The binder covers a surface made largely of loops, with help from the helices beside them, on an abortive infection protein-like C-terminal domain-containing protein from the Terrabacteria group. The patch mixes tyrosines and a methionine with serines and charged side chains. The binder is a 94-residue minibinder that meets it with two helices.

Target sequence: MANLSYREKLLFEGLFGMDSGYVLDFSNSTFARFIAETINLDIYDGDGYQEYCSKANKLRQIWSKEPNAVVGKLMDELLNYYEDYHNRMAEPLSEQQIKTINELRTVTKKLMGTDITINLPHKSEETLQTLMEDINDSLSRNKPTLVLDRLHTFATKLLRQACIDNDINVLDGKGNYLPLHSLAGMLKKKYEKDQIFESSFTLRALQNSISLFDSYNDIRNTKSYAHDNEILNSVEADFVVRAMANVITFIDKIETNRKKVDSQKQSEADNVPIELPF

Starting binder sequence: SVEQLIEIMQQQSRDFPQYMRESARQIADLIEEYRRLRAQFANEDLPEEERARIRRKMAHVAQVIRDNLQDDRDMAAQFRANMALLAALIQALS

Backbone model:
């Protein structure tokens, strides 16, 4: 789901004439071609899009189903199309239309620039990179059980910190730290509530990866991994390690982006001219 | 499941007539726009630049009408095919 406010949607709706069910002057076929060429999306194949609806309703579904970068790109190109249309028709844009377009260009740039990005200069990011290097090295040396123990410890620390940063209580009713599977479950619920996930696939992938890690944790606990170096072959260990690294990387990306957005909001709020020391 | 296929058939049977009604309204609006442009074009006192602009816009609106009529034919054909497919699947699973 793209992060478009109600007001931003109304501005796009008004500019493109979407109250009539149209989007500009497109037919179904020219609309489909424009979208496919712009963002490589087929909205007429029946995959999650209402089959029989107006072009305006198709575009509203794109806003609700597709990620920020995809929606931002499409809407930016639609603004280009709008300007080109007025050129072709020799109809100059009004002052109000220009102001609206400029405001909406700010919106499309924000959408395209809000992709989740891992910030490289953080200590936690450096630690993750070091862990991934050690994982690859240990797997190449056929020592998968050492990597799995370190991965469990790192994942627990990462998820606990992610919960703390999201104002989630990391203690049980007796004052003990919650176990990894509970931390993951609570964080997933927080992300679901905050609509962090752009699609149901992403939520399902996260749930499945947590379940895989819980199943692995149960095997480790019952077989005492520290005492049995041969319970997984290199293929099985590689699979488990990569699945968990994907979960860790995904959560780290989300948390890094959340902190980046919070810092930008604080900087914008503090954007007051700096007085010279004189 | 058969229940899911029946639900899909019901949903499409609600959606398609609504699409057709909305399309008819849109085409009617385009026809009114064409008529307004034609009335403006009939004014012999227009500067030639404005007359050429109106002619260009009339041609464009006419093409949009033609495209939307083709869209309606295409959607009707797709609806007929989908209903036949859904009916066949329901029969096969019953």
């Amino acid at each position: 789901m793209a992060n478009l406010s109600y007001r931003e949607k109304l501005l796009f709706e008004g500019l493109f004439g979407m109250d009539s069910g149209y989007v500009l002057d497109f037919s179904n076929s020219t609309f489909a071609r424009f979208i496919a060429e712009t963002i490589n999306l087929d909205i007429y194949d029946g995959d999650g899009y209402q089959e029989y609806c107006s072009k305006a309703n198709k575009l509203r579904q794109i806003w609700s189903k597709e990620p920020n970068a995809v929606v931002g790109k499409l809407m930016d190109e639609l603004l280009n199309y709008y300007e080109d249309y007025h050129n072709r028709m020799a109809e100059p844009l009004s002052e109000q239309q220009i102001k609206t377009i400029n405001e909406l260009r700010t919106v499309t740039k924000k959408l395209m620039g809000t992709d989740i990005t891992i910030n490289l200069p953080h200590k936690s990011e450096e630690t993750l990179q070091t862990l991934m290097e050690d994982i690859n090295d240990s797997l190449s040396r056929n020592k998968p059980t050492l990597v799995l123990d370190r991965l469990h410890t790192f994942a627990t620390k990462l998820l606990r910190q992610a919960c703390i940063d999201n104002d989630i209580n990391v203690l049980d009713g007796k004052g003990n730290y919650l176990p990894l599977h509970s931390l993951a479950g609570m964080l997933k619920k927080k992300y679901e509530k905050d609509q962090i996930f752009e699609s149901s696939f992403t939520l399902r992938a996260l749930q499945n990866s947590i379940s895989l890690f819980d199943s692995y944790n149960d095997i480790r606990n019952t077989k005492s991994y520290a005492h049995d170096n041969e319970i997984l072959n290199s293929v099985e260990a590689d699979f488990v390690v990569r699945a968990m690294a994907n979960v860790i990387t995904f959560i780290d990306k989300i948390e890094t982006n959340r902190k980046k957005v919070d810092s930008q909001k604080q900087s914008e709020a503090d954007n007051v001219p700096i007085e010279l020391p004189f | 499941s058969v229940e899911q296929l029946i639900e899909i058939m019901q949903q499409q049977s609600r959606d398609f007539p609504q699409y057709m009604r909305e399309s008819a309204r849109q085409i009617a609006d385009l026809i009114e726009e064409y008529r307004r442009l034609r009335a403006q074009f009939a004014n012999e006192d227009l500067p030639e630049e404005e007359r050429a602009r109106i002619r260009r816009k009339m041609a464009h609106v006419a093409q949009v009408i033609r495209d939307n009529l083709q869209d309606d034919r295409d959607m009707a054909a797709q609806f007929r095919a989908n209903m036949a497919l859904l009916a066949a699947l329901i029969q096969a699973l019953s």

At the start, residues from both binder helices gather around the target's Tyr52, while the early part of helix 2 lies against the target's Asp25, Tyr85, Met89 and Glu91. Each step makes a mutation in the current lead, the best design so far, and is judged against it. All structures here are computed, so every effect on binding is a prediction and not a measurement.

## Step 1: H60I

The H60I variant is predicted to be a far weaker binder than the starting design. His60, on binder helix 2, hydrogen-bonds to the target's Asp25 and rests against its Tyr85 and Met89. With isoleucine, the binder cannot be placed reliably on the target, so there are no new contacts to compare. Isoleucine's inability to form that hydrogen bond is a plausible cause. His60 stays.

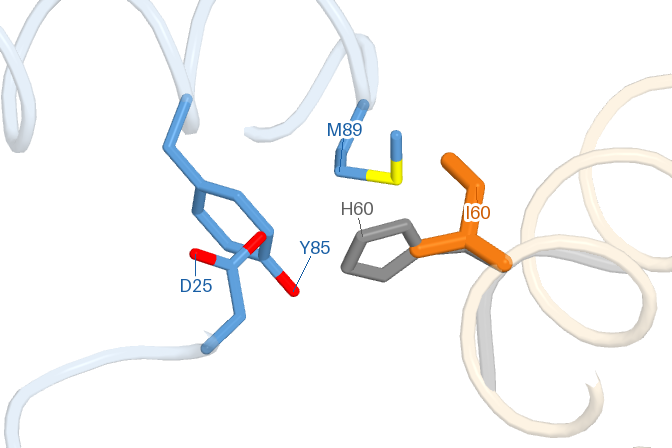
H60I laid onto the earlier design's pose, with the old side chain in gray, the new one in orange and target residues Asp25, Tyr85 and Met89 in blue. The close-ups each come from a single predicted structure, whose polar contacts are dashed; a bond that most other predictions lack is treated as absent in the text.

## Step 2: K57Q

With K57Q, the binder is expected to grip the target less well. Lys57, on binder helix 2, lies along the target's Met89 and Glu91 and forms a salt bridge with the latter. Glutamine manages only a hydrogen bond to Glu91, and the binder's Arg53 loses contact with the target's Ala90. A long, positive side chain seems to suit this acidic spot better than a shorter, neutral one. Lys57 is kept.

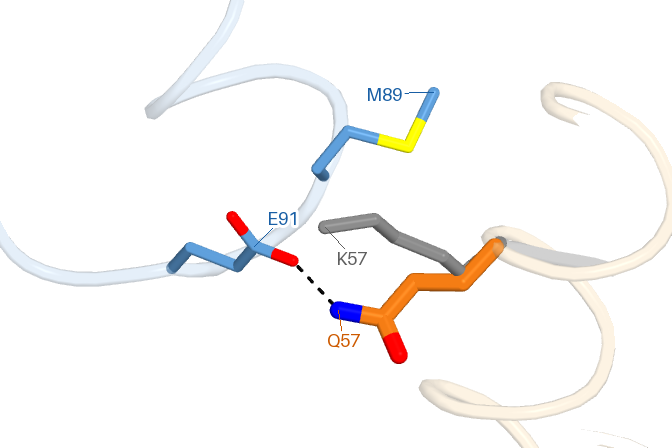
K57Q with target residues Met89 and Glu91.

## Step 3: F16L

For the F16L variant, predicted affinity holds steady. Phe16, on binder helix 1, sits against the target's Tyr52, which the smaller leucine hardly reaches. The binder shifts, giving up some contacts, including the hydrogen bond from its Gln78 to the target's Glu51, and gaining others, including one from its Gln26 to the target's Ser20. These changes may offset each other. The current lead retains Phe16.

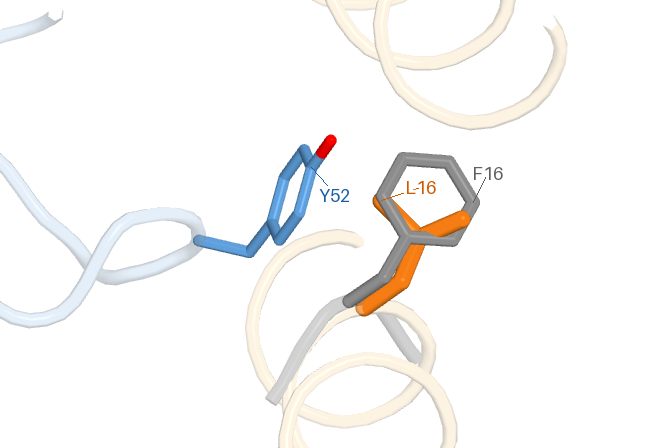
F16L with the target's Tyr52.

## Step 4: F79M

Modelling estimates that F79M greatly diminishes binding. Phe79, on binder helix 2, contacts the target's Tyr52, and so does methionine, but the binder moves and its Lys57 no longer lies against the target's Glu91. A flat, rigid ring may support the tyrosine better than a flexible chain, although the contacts alone do not explain so large a drop. Phe79 stays.

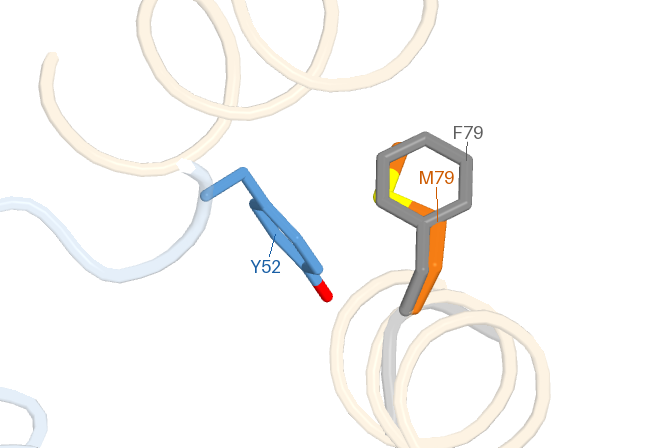
F79M with the target's Tyr52.

## Step 5: N68V

Variant N68V has a higher computed affinity than the current lead. Asn68, on binder helix 2, hydrogen-bonds to the target's Lys55, whereas valine nestles against the target's Ser27. The binder's Arg53 also gains a hydrogen bond to the backbone of the target's Met89. A polar group must shed water to enter an interface, so a compact nonpolar contact may be worth more here than the old hydrogen bond. N68V is carried forward.

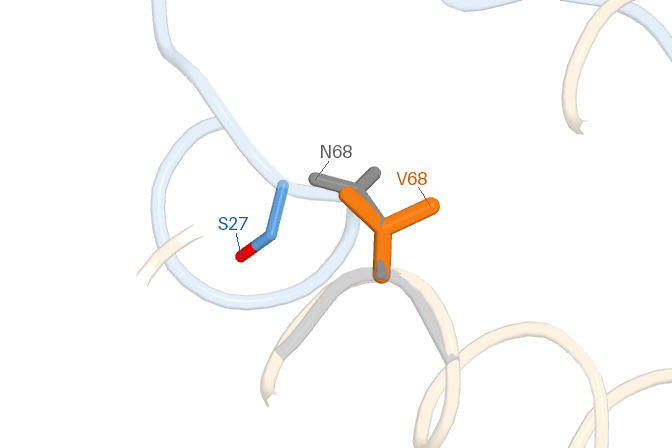
N68V with the target's Ser27.

## Step 6: A88V

The A88V variant is predicted to bind about as well as the current lead. Position 88 lies near the end of binder helix 2, where neither alanine nor valine makes lasting contact with the target. Elsewhere, the binder's Asp71 picks up hydrogen bonds to the target's Ser27 and the backbone of its Ser29, with no evident benefit. The mutation is not adopted.

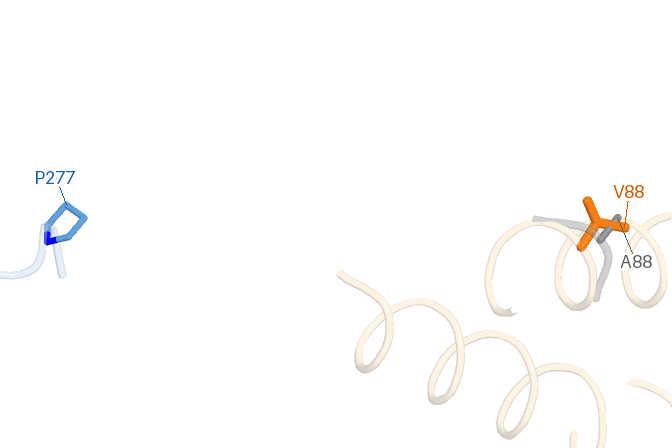
A88V with the target's Pro277.

## Step 7: H60L

With H60L, the modelled grip on the target is far worse. Leucine preserves the contacts that this helix 2 position makes with the target's Tyr85 and Met89, but it cannot hydrogen-bond to Asp25. The bond from the binder's Arg53 to the target's Met89 backbone also disappears. Together with H60I, this suggests that nonpolar bulk is not enough and that histidine's polar ring matters. His60 stays.

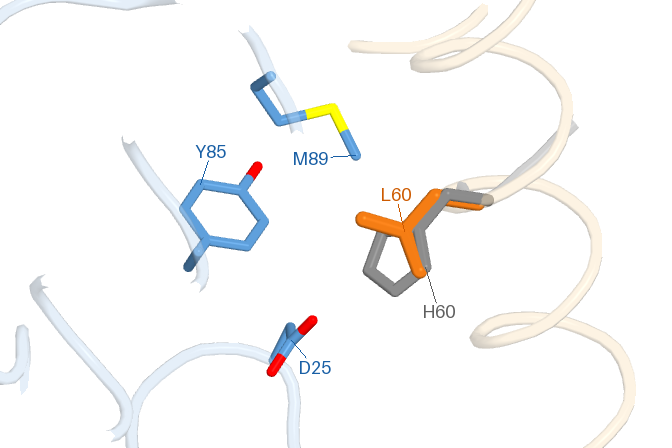
H60L with target residues Asp25, Tyr85 and Met89.

## Step 8: E22V

For the E22V variant, computed affinity improves. Glu22, on binder helix 1, touches the target's Ser54 and hydrogen-bonds to it. Valine gives up the bond but fits against both Ser54 and the target's Gly21. Glycine leaves its backbone exposed, and a small nonpolar side chain may cover it without the cost of burying a charge.

Elsewhere, the binder's Asp71 gains a hydrogen bond to the target's Ser29 backbone, while binder residues Arg53 and Asn82 lose theirs to the target's Met89 backbone and Glu51, respectively. E22V joins N68V in the current lead.

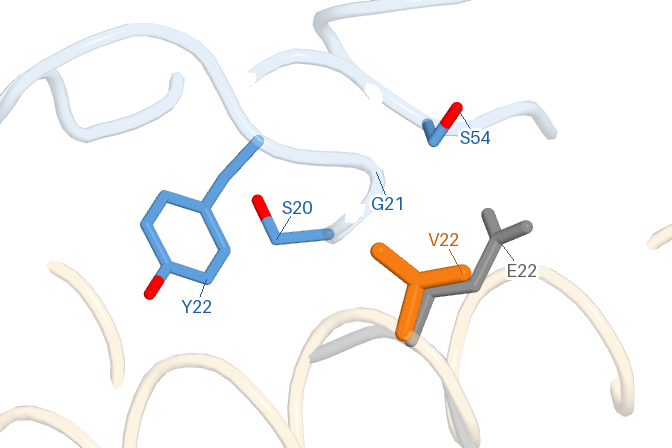
E22V with target residues Ser20, Gly21, Tyr22 and Ser54.

## Step 9: D29W

The model estimates that D29W sharply reduces binding. In the current lead, Asp29 on helix 1 leans on the target's Tyr22 and hydrogen-bonds to it. Tryptophan finds no stable partner, and contacts are also lost between the binder's Arg25 and the target's Ser20, and between the binder's Lys57 and the target's Met89. The bulky ring appears to be a poor substitute for a short hydrogen-bond acceptor. Asp29 is kept.

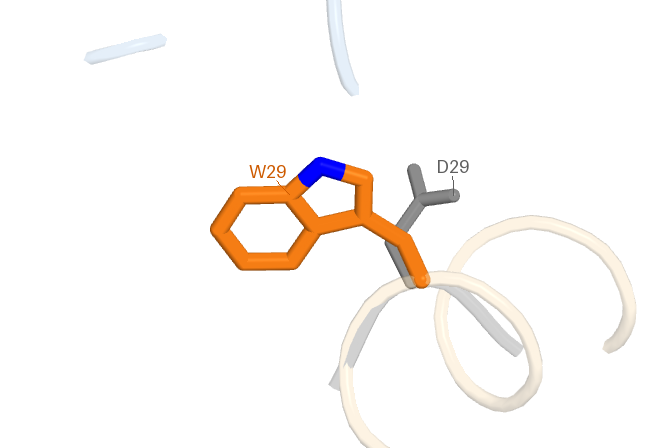
D29W, with no target residue close enough to be drawn.

## Step 10: F16P

Variant F16P has a far lower predicted affinity than the current lead. Proline loses the contact that Phe16 makes with the target's Tyr52, and the binder repositions. Its Gln12 and Asp15 come away from Tyr52 too, and its Gln78 stops bonding to the target's Glu51.

Since leucine is tolerated here while scarcely touching Tyr52, the missing ring is unlikely to be the whole cause. Proline restricts the backbone and lacks the amide hydrogen used in helical bonding, so it probably distorts helix 1. Phe16 stays.

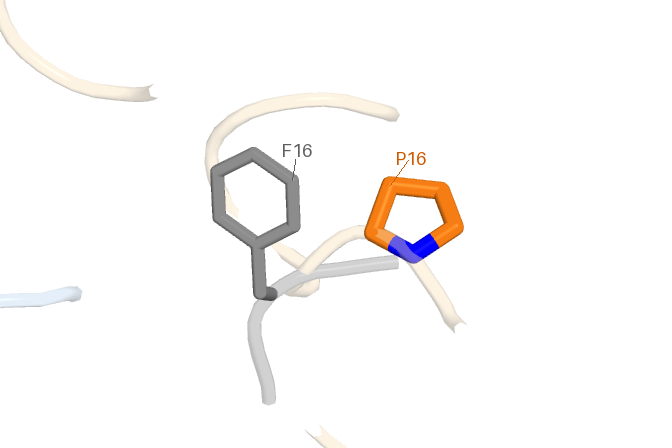
F16P, with no target residue near enough to be shown.

## Step 11: Q12W

The Q12W variant is predicted to be a stronger binder than the current lead. Gln12, on binder helix 1, touches the target's Tyr52, while tryptophan spreads across both Tyr52 and the neighbouring Glu51. The broad ring probably covers more of this loop, enough to outweigh the binder's Tyr19 losing contact with Tyr52. Q12W is carried forward with E22V and N68V.

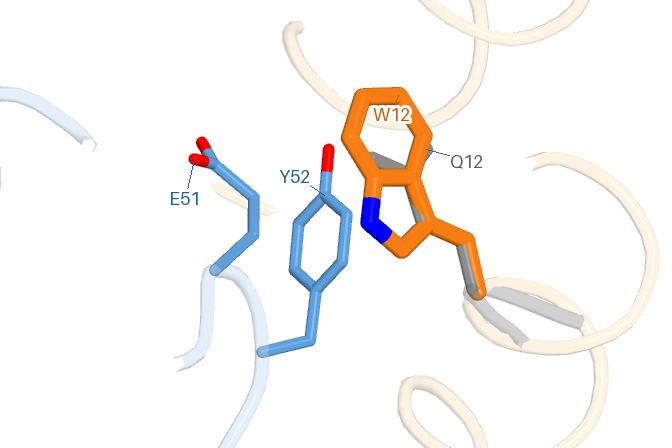
Q12W with target residues Glu51 and Tyr52.

## Step 12: D29R

With D29R, the binder is expected to hold the target less tightly. Arginine abandons Asp29's contacts with the target's Tyr22, instead lying against the target's Ser20 and hydrogen-bonding to its backbone. The binder settles differently and makes some new contacts, but its Val22 leaves the target's Ser54, its Arg25 leaves Ser20, and its Gln26 loses a hydrogen bond to the target's Phe26 backbone. Both replacements for Asp29 forfeit its bond to Tyr22, which suggests that this pairing is useful. Asp29 stays.

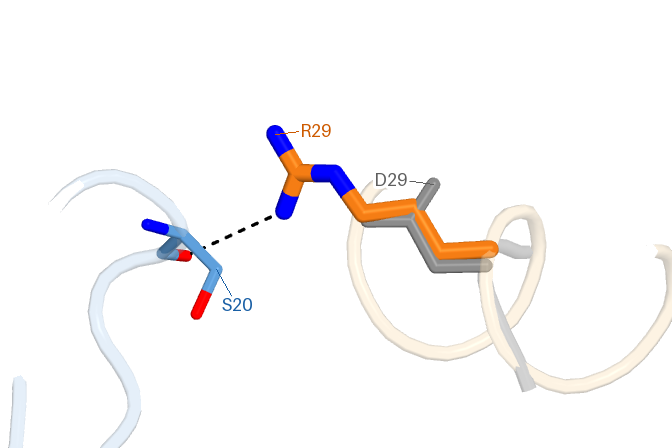
D29R with the target's Ser20.

## Step 13: A59R

For the A59R variant, modelled affinity is essentially unchanged. Ala59, on binder helix 2, has no consistent target contact. Arginine reaches Val272 near the target's C-terminus, touching it and hydrogen-bonding to its backbone. The binder's Arg56 gains a hydrogen bond to the target's Arg88 backbone, while its Asp71 loses one to the target's Ser29. The target's tail may be too mobile to offer much purchase. Ala59 is retained.

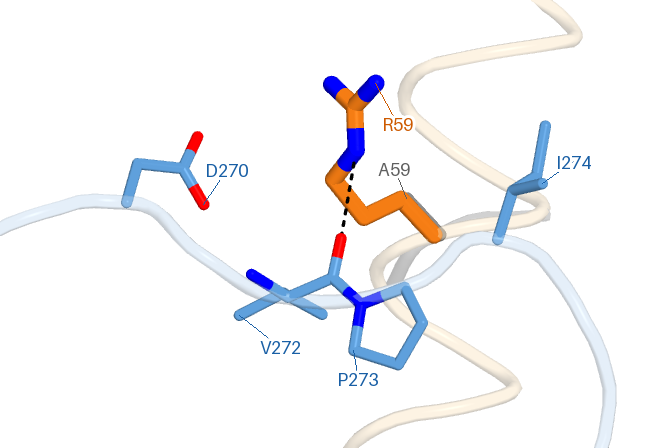
A59R with target residues Asp270, Val272, Pro273 and Ile274.

## Step 14: Q63W

Modelling estimates that Q63W leaves binding about the same. Gln63, on binder helix 2, does not steadily engage the target, whereas tryptophan rests on the target's Thr30. Binder residues Arg25 and Asp67 also gain hydrogen bonds, to the target's Ser20 backbone and Ser27 respectively. The contacts do not explain why these additions bring no predicted gain. Gln63 stays.

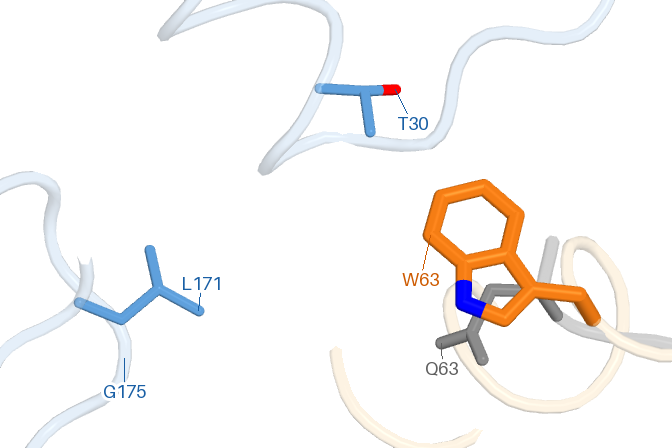
Q63W with target residues Thr30, Leu171 and Gly175.

## The resulting design

The best design overall is the one from step 11. It carries Q12W, E22V and N68V, has a confidently modelled interface, and is predicted to bind far better than the starting design.

Final binder sequence: SVEQLIEIMQQWSRDFPQYMRVSARQIADLIEEYRRLRAQFANEDLPEEERARIRRKMAHVAQVIRDVLQDDRDMAAQFRANMALLAALIQALS

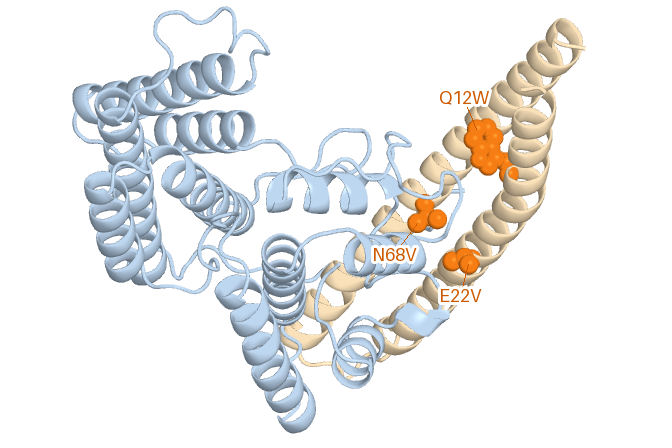
The whole final complex, with the target in pale blue, the binder in pale orange and the side chains changed by Q12W, E22V and N68V as orange spheres.

## What this target wants from a binder

The predictions favor aromatic side chains around the target's Tyr52, particularly tryptophan at binder position 12 and phenylalanine at 79, while position 16 accepts either phenylalanine or leucine. The binder's Asp15, Met75, Gln78 and Asn82 also contact this loop, though their contributions are untested.

Elsewhere, the models favor specific polar partners: histidine at binder position 60 for the target's Asp25, lysine at 57 for its Glu91, and aspartate at 29 for its Tyr22. Not every hydrogen bond needs preserving, however. At binder positions 22 and 68, a compact nonpolar valine is preferred, facing the target's Gly21 and Ser54 in the first case and Ser27 in the second.

The predictions argue against aliphatic side chains at binder position 60, loss of the charge at 57, long or bulky residues at 29, methionine at 79 and proline at 16. Enlarging the side chains at 59, 63 or 88 brings no predicted benefit in the variants tried, even where it adds contacts.